Biochemist: The target is UPF0122 protein GX754_09155 from Eubacteriales, possibly just one domain of it: MKNVYEIGLLADFYGQLLTRRQYEIIDMYYNNDYSLGEIAEHLGISRQGVYDNLKRGKNLLIGFEKKMGLVEKHLKREYAVKKIMELISELDARDTNSNNREGYRKIVECLESLKED

The starting binder is a nanobody, numbered sequentially rather than by an antibody scheme: EVQLVESGGGLVQPGGSLTLSCAASGFTVDDYIMAWYRQAPGKKRELVAGVFLYDRTRYMDSVKGRFTISRDNAKNSVYLQMNSLRAEDTAVYYCAAAEDTLDEDDIDYWGQGTLVTVSS

This is the structural model for those sequences.
């Protein structure tokens, strides 16, 4: 599996490990679709300064994820919950024993609580 | 040998729809971040949409709700469904593939582009 990084998502997980300036620039560019010029004007620095901060911040975020893997673990968990919910729905739909309906409902409730973190 | 071949561009009236296709060879689209970029005359090339790990998608603000990127692993292809087209969507659209990020400097492979024209 090749390394695949969604920088905006990395910033959501690791932003506290960046300087405030780095986080602001990363968030504006990757999560809010600001151009380099718009960021430069907003922050009162050159476009090259914005670009340099983006590149440095991006590399830091990728490095944090290589070491910690929090985003990958989060996405894997989210996908697994989705698949389990699909399987439970199929079992519930085909189960003719009405005594099992409360069990399926309780399982879905537990899974829903995992999705909200 | 890696190739990205776009198709589906053309002339369409405002409010119309088009589906762009990108057939990939030489690699598996599921192993890469896949994206559509566009370049209007006299403007810089800009990211339109991307599809990431676990089919997570991102869109530029001006196309959210109108465009949908998707991936078909069986056909090793990526699509851009464009609805409610506007004159400002007129551009050459490029398929792009990257191993790491969708930043323009990090794109590993580019298609040749397909022209979309939106006019009355």
């Amino acid at each position: 599996m090749k390394n695949v990084y969604e920088i905006g998502l990395l910033a959501d997980f690791y932003g506290q490990l960046l300087t405030r300036r780095q986080y602001e620039i990363i968030d504006m560019y990757y999560n809010n679709d600001y151009s380099l010029g718009e960021i430069a004007e907003h922050l009162g620095i050159s476009r090259q300064g914005v670009y340099d901060n983006l590149k440095r911040g991006k590399n830091l975020l990728i490095g944090f994820e290589k070491k910690m893997g929090l985003v990958e673990k989060h996405l894997k968990r989210e996908y697994a919950v989705k698949k389990i919910m699909e399987l439970i729905s199929e079992l519930d739909a085909r189960d003719t024993n009405s005594n099992n309906r409360e069990g399926y409902r309780k399982i879905v409730e537990c899974l829903e609580s995992l999705k909200e973190d | 040998e890696v190739q990205l071949v776009e198709s589906g561009g053309g002339l369409v009236q405002p409010g119309g729809s088009l589906t762009l296709s990108c057939a990939a060879s030489g690699f598996t689209v599921d192993d890469y971040i896949m994206a559509w970029y566009r370049q209007a005359p006299g403007k810089k090339r800009e990211l339109v949409a991307g599809v990431f790990l676990y089919d997570r998608t991102r869109y530029m603000d001006s196309v959210k709700g109108r465009f949908t990127i998707s991936r078909d692993n069986a056909k090793n292809s990526v699509y851009l469904q464009m609805n409610s087209l506007r004159a400002e969507d007129t551009a050459v659209y490029y398929c792009a593939a990257a191993e790491d990020t969708l930043d323009e400097d990090d794109i590993d492979y580019w298609g040749q582009g397909t022209l979309v024209t939106v006019s009355s």

What is the site like?

Structural biologist: It combines the target's N-terminal loop, M1 to E6, with helical surfaces that include Y30, K58 and the stretch from E72 to K82. The starting nanobody has no reliable placement on the target. All structures here are modeled, so every effect on binding is a prediction, not a measurement.

Biochemist: What does L53Q/Y54F do, in the binder's CDR2?

Structural biologist: Predicted affinity is higher, and this candidate becomes the reference, the design that mutations are added to and compared with. The binder now adopts a defined position, with its Q53 against target L75 and its F54 lying across target L75, K76 and Y79. That helical face offers nonpolar surface suited to a ring, but the mutations arrive together, so neither can take the credit alone.

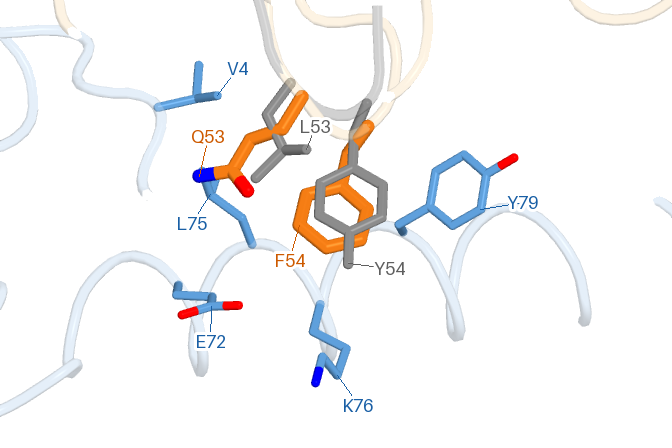
Binder L53Q/Y54F near target V4, E72, L75, K76 and Y79, with old side chains gray, new ones orange and target residues blue. These views use one predicted model apiece and draw its polar contacts as dashes; the text goes by what most predictions agree on, which may be fewer bonds.

Biochemist: And F52Y/E99L, spanning CDR2 and CDR3?

Structural biologist: The pair is computed to be unfavorable. In the reference, binder F52 rests against target E6 and binder E99 against target K2, whereas the candidate has no dependable binding mode. The added hydroxyl may fit poorly, or leucine may sacrifice an attraction to the lysine.

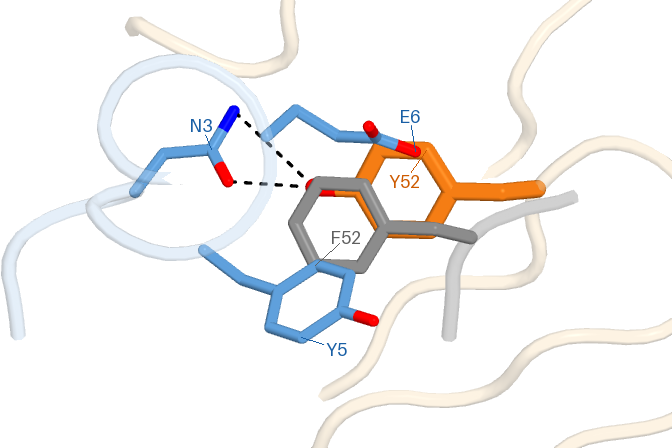
Binder F52Y with target N3, Y5 and E6.

Biochemist: What about R56Y in CDR2?

Structural biologist: This candidate is more likely to bind, by the model, and becomes the reference. Binder R56 forms salt bridges with target E6 and E78 and touches L75. Tyrosine gives up those bridges and nestles among target E6, L9 and L75. Binder R58 also comes against E6, while binder Q53 leaves L75. Covering the leucines with a ring seems worth more than the ion pairs, which must compete with water.

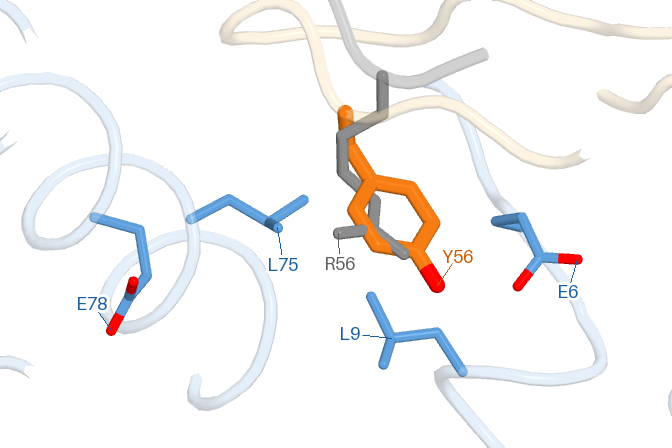
Binder R56Y with target E6, L9, L75 and E78.

Biochemist: How does F52H/D103E fare?

Structural biologist: Predicted affinity is much lower, with no settled placement. Binder F52 sits against target Y5 and E6 in the reference, and D103 in CDR3 hydrogen-bonds to target Y30 and pairs with target K58. Histidine makes the ring smaller and more polar, while glutamate keeps the charge but moves it outward. Either could be responsible.

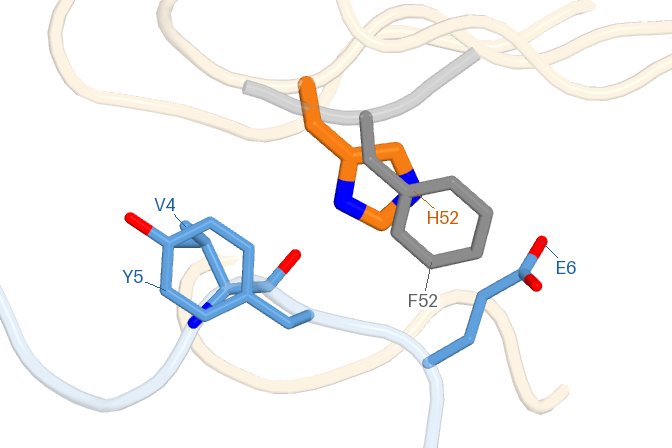
Binder F52H with target V4, Y5 and E6.

Biochemist: What happens with F54Q?

Structural biologist: It is computed to be strongly unfavorable. The binder loses the ring covering target L75, K76 and Y79, and the complex is no longer well defined. A flexible, polar amide is probably a poor substitute for that broad, flat surface.

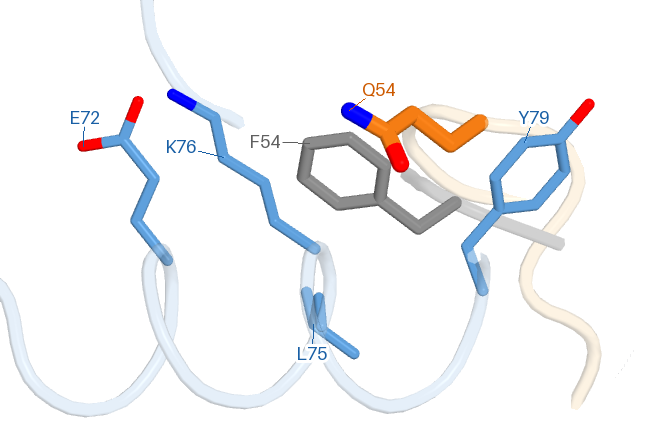
Binder F54Q with target E72, L75, K76 and Y79.

Biochemist: And Y56F?

Structural biologist: The candidate is less likely to bind, by the model, and its position becomes uncertain. Only the hydroxyl is removed from the binder ring that meets target E6, L9 and L75. That hydroxyl has no identified hydrogen bond to the target, so the contacts don't explain the loss.

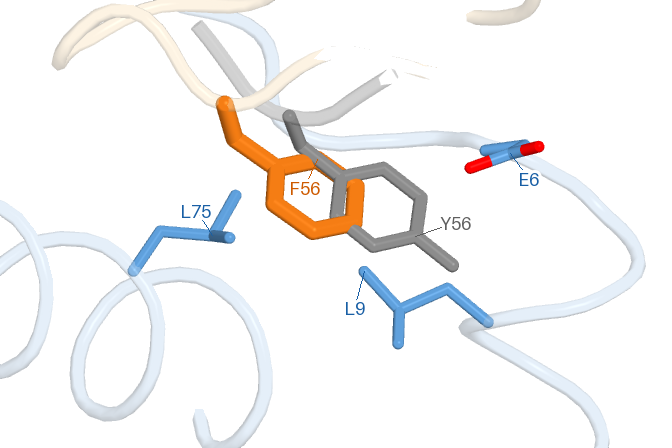
Binder Y56F with target E6, L9 and L75.

Biochemist: What comes of F54S/D106S?

Structural biologist: Predicted affinity is far lower, and no convincing complex emerges. Serine at binder position 54 is probably too small to cover target L75, K76 and Y79, and replacing D106 in CDR3 removes a salt bridge to target K58. The two costs can't be separated here.

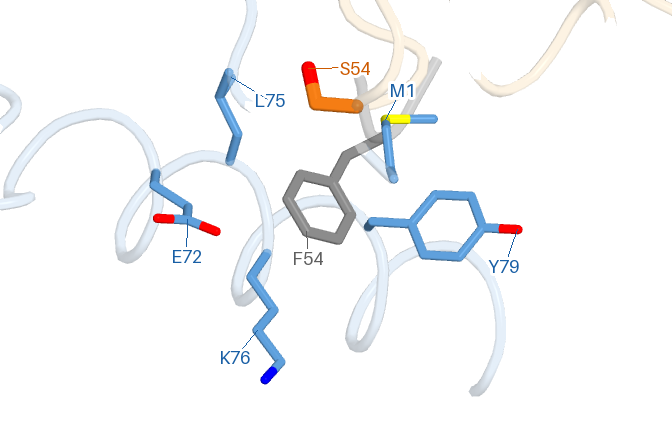
Binder F54S, overlaid on the reference pose, with target M1, E72, L75, K76 and Y79.

Biochemist: What about D30K, in CDR1?

Structural biologist: It is computed to be very unfavorable, leaving the binder without a reliable placement. Binder D30 has no persistent contact with the target, so the interface offers no direct explanation. Reversing the charge might alter the loop's shape or its longer-range electrostatics.

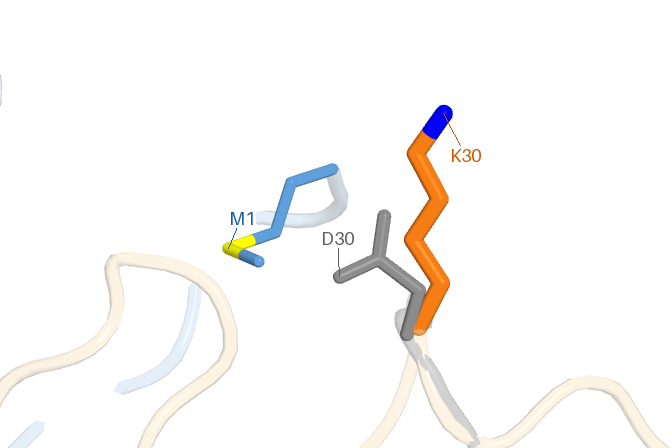
Binder D30K, overlaid on the reference pose, with target M1.

Biochemist: And D30N/D103L?

Structural biologist: By the model, this candidate is far less likely to bind, and it finds no clear orientation. Leucine at binder position 103 can supply neither the hydrogen bond to target Y30 nor the salt bridge to target K58. That is a plausible cause, though neutralizing binder D30 may contribute too.

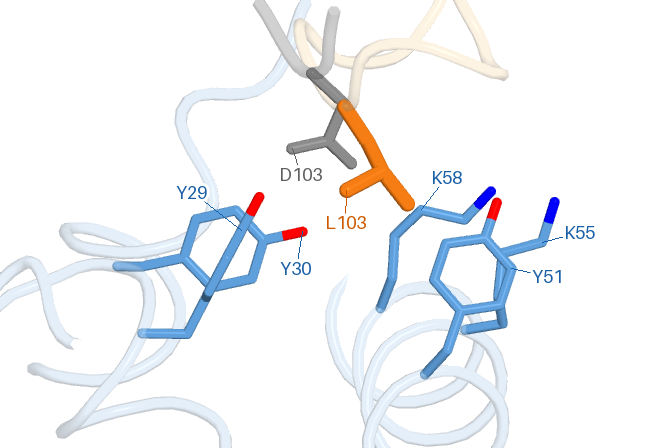
Binder D103L with target Y29, Y30, Y51, K55 and K58.

Biochemist: How about D30A/D55L?

Structural biologist: Predicted affinity is much lower, and the binding mode is unresolved. In the reference, D55 in CDR2 leans on target Y79. Leucine might seem a reasonable partner for that ring, but its effect is entangled with D30A. Every candidate that replaces binder D30 does badly, suggesting an indirect role for that aspartate.

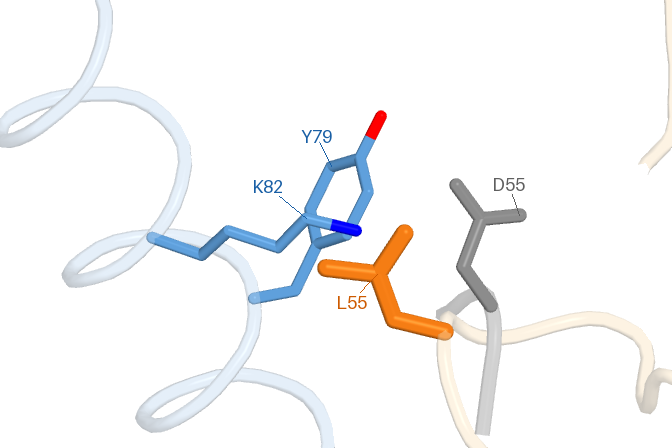
Binder D55L, overlaid on the reference pose, with target Y79 and K82.

Biochemist: What does T101F do in CDR3?

Structural biologist: It is computed to be unfavorable. Binder T101 touches target I7, and phenylalanine extends that contact to target K58 and I62. A close approach of like charges, binder D61 and target D33, also disappears. However, the backbone hydrogen bond between binder D100 and target Y5 is lost. The bulky ring may shift CDR3 enough to break a pairing worth more than the added surface.

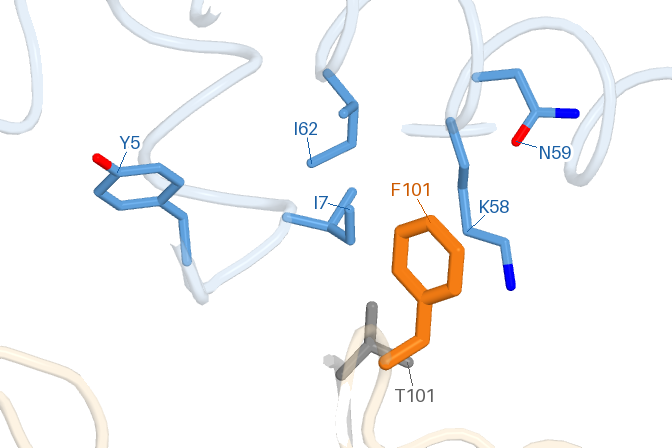
Binder T101F with target Y5, I7, K58, N59 and I62.

Biochemist: And Q53S, in CDR2?

Structural biologist: The model makes this candidate much less likely to bind and cannot place it reliably. Binder Q53 lies against target V4 in the reference, and serine may simply be too short to reach the target's N-terminal loop.

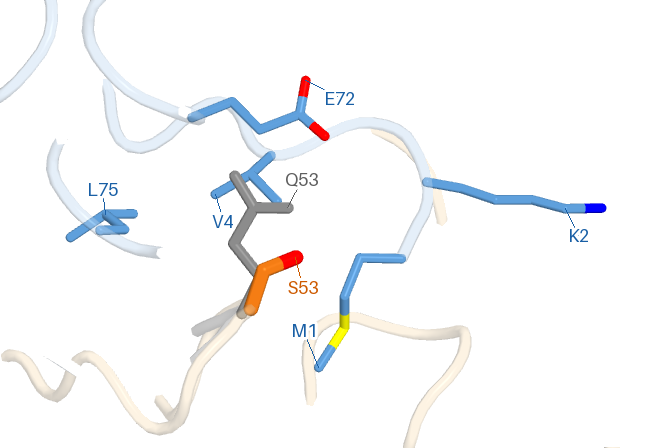
Binder Q53S with target M1, K2, V4, E72 and L75.

Biochemist: What is the effect of I33T, in CDR1?

Structural biologist: Predicted affinity is far lower, with no well-defined complex. Binder I33 makes a nonpolar contact with target V4. Threonine both shortens the side chain and introduces a hydroxyl, which could be costly beside a valine that offers it no side-chain hydrogen bond.

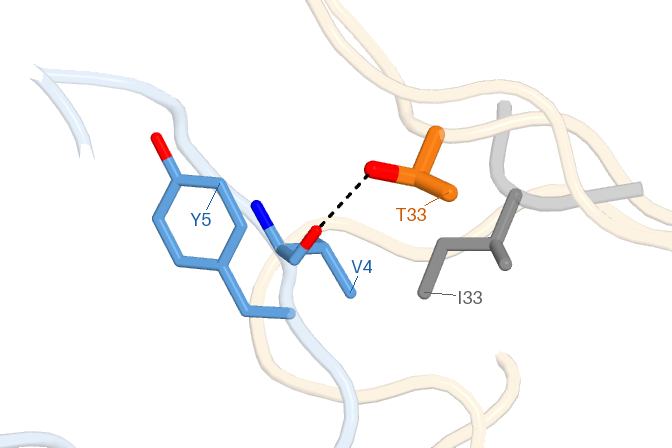
Binder I33T with target V4 and Y5.

Biochemist: How does F54L fare?

Structural biologist: It is computed to be strongly unfavorable, and the binder's placement becomes doubtful. Leucine is still hydrophobic, so greasiness alone appears insufficient against target L75, K76 and Y79. Together with the glutamine result, this points to a need for an aromatic ring's size and shape.

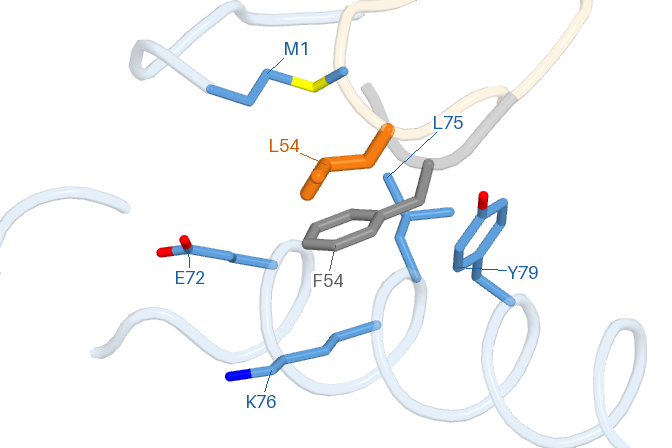
Binder F54L, overlaid on the reference pose, with target M1, E72, L75, K76 and Y79.

Biochemist: What about R58H, in CDR2?

Structural biologist: Predicted affinity is essentially unchanged, and the reference keeps arginine. Binder R58 forms a salt bridge with target E6 and a hydrogen bond with target N31, while histidine only grazes target E6 and Y30. Those polar bonds may bring little net gain once the cost of shedding water is paid.

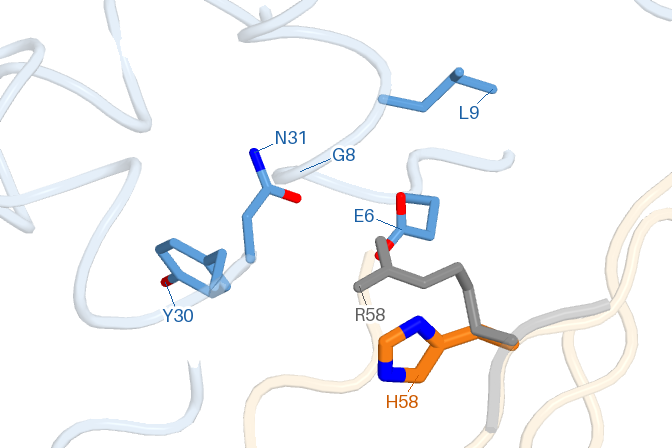
Binder R58H with target E6, G8, L9, Y30 and N31.

Biochemist: And F54Y?

Structural biologist: It is computed to be favorable and joins the reference. The binder's ring still covers target L75, K76 and Y79, and it now touches target E72 and hydrogen-bonds to it, presumably through the hydroxyl. This restores the starting residue, which suggests that L53Q drives the gain from L53Q/Y54F, although the background now differs at binder position 56.

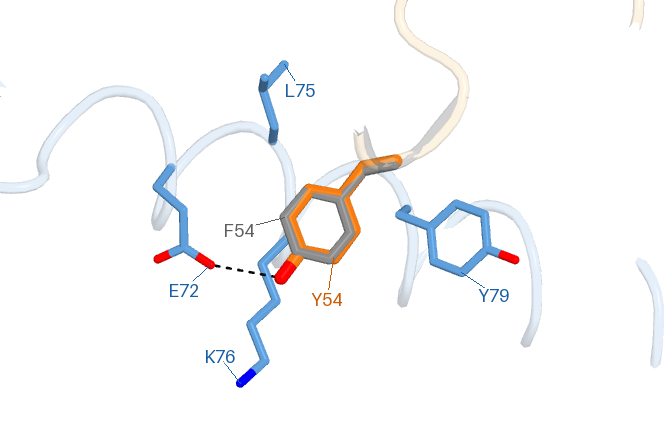
Binder F54Y with target E72, L75, K76 and Y79.

Biochemist: What does I33A do?

Structural biologist: Predicted affinity is higher, and the mutation is kept. Binder A33 still touches target V4, and binder F52 now reaches that valine too. Binder Q53 exchanges its packing against V4 for a hydrogen bond to the V4 backbone. The smaller side chain may let the target loop settle against CDR2. Since alanine helps, threonine's problem is probably its polarity or branched shape rather than lost bulk.

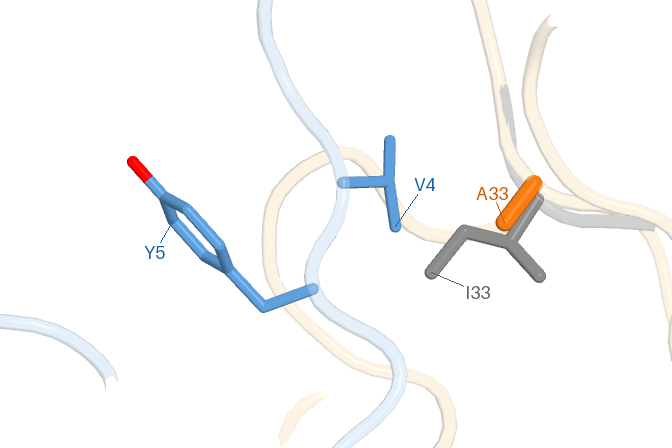
Binder I33A with target V4 and Y5.

Biochemist: Which design comes out best overall?

Structural biologist: The one that differs from the start by I33A/L53Q/R56Y: EVQLVESGGGLVQPGGSLTLSCAASGFTVDDYAMAWYRQAPGKKRELVAGVFQYDYTRYMDSVKGRFTISRDNAKNSVYLQMNSLRAEDTAVYYCAAAEDTLDEDDIDYWGQGTLVTVSS

Its predicted affinity is far higher than the starting nanobody's, though confidence in the modeled interface is only moderate.

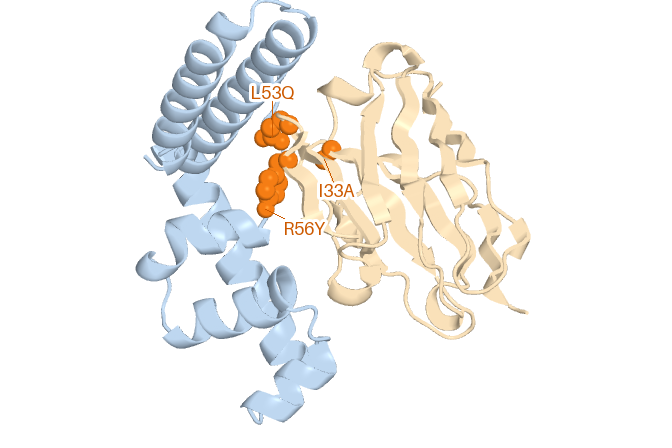
The whole final complex, with the target pale blue, the binder pale orange and the I33A/L53Q/R56Y side chains as orange spheres.

Biochemist: So what does this target want from a binder?

Structural biologist: The predictions favor an aromatic CDR2. Binder Y54 covers the target helix around L75 and Y79 while bonding to E72, and binder Y56 lies among target E6, L9 and L75. Around target V4, they favor a small nonpolar residue at binder position 33, glutamine at 53 to reach the backbone, and retaining phenylalanine at 52.

In CDR3, the favored design keeps its acids, with E99 facing target K2, D103 facing target Y30 and K58, and D106 also facing K58. These residues, like binder F52, change only in paired mutations, so their individual importance is uncertain. Binder position 58 is more forgiving, at least toward histidine.

The predictions argue against nonaromatic residues at binder position 54, phenylalanine at 56, serine at 53, threonine at 33 and replacing D30. They also disfavor a bulky ring at binder position 101, where extra contact comes with the loss of the backbone hydrogen bond between binder D100 and target Y5.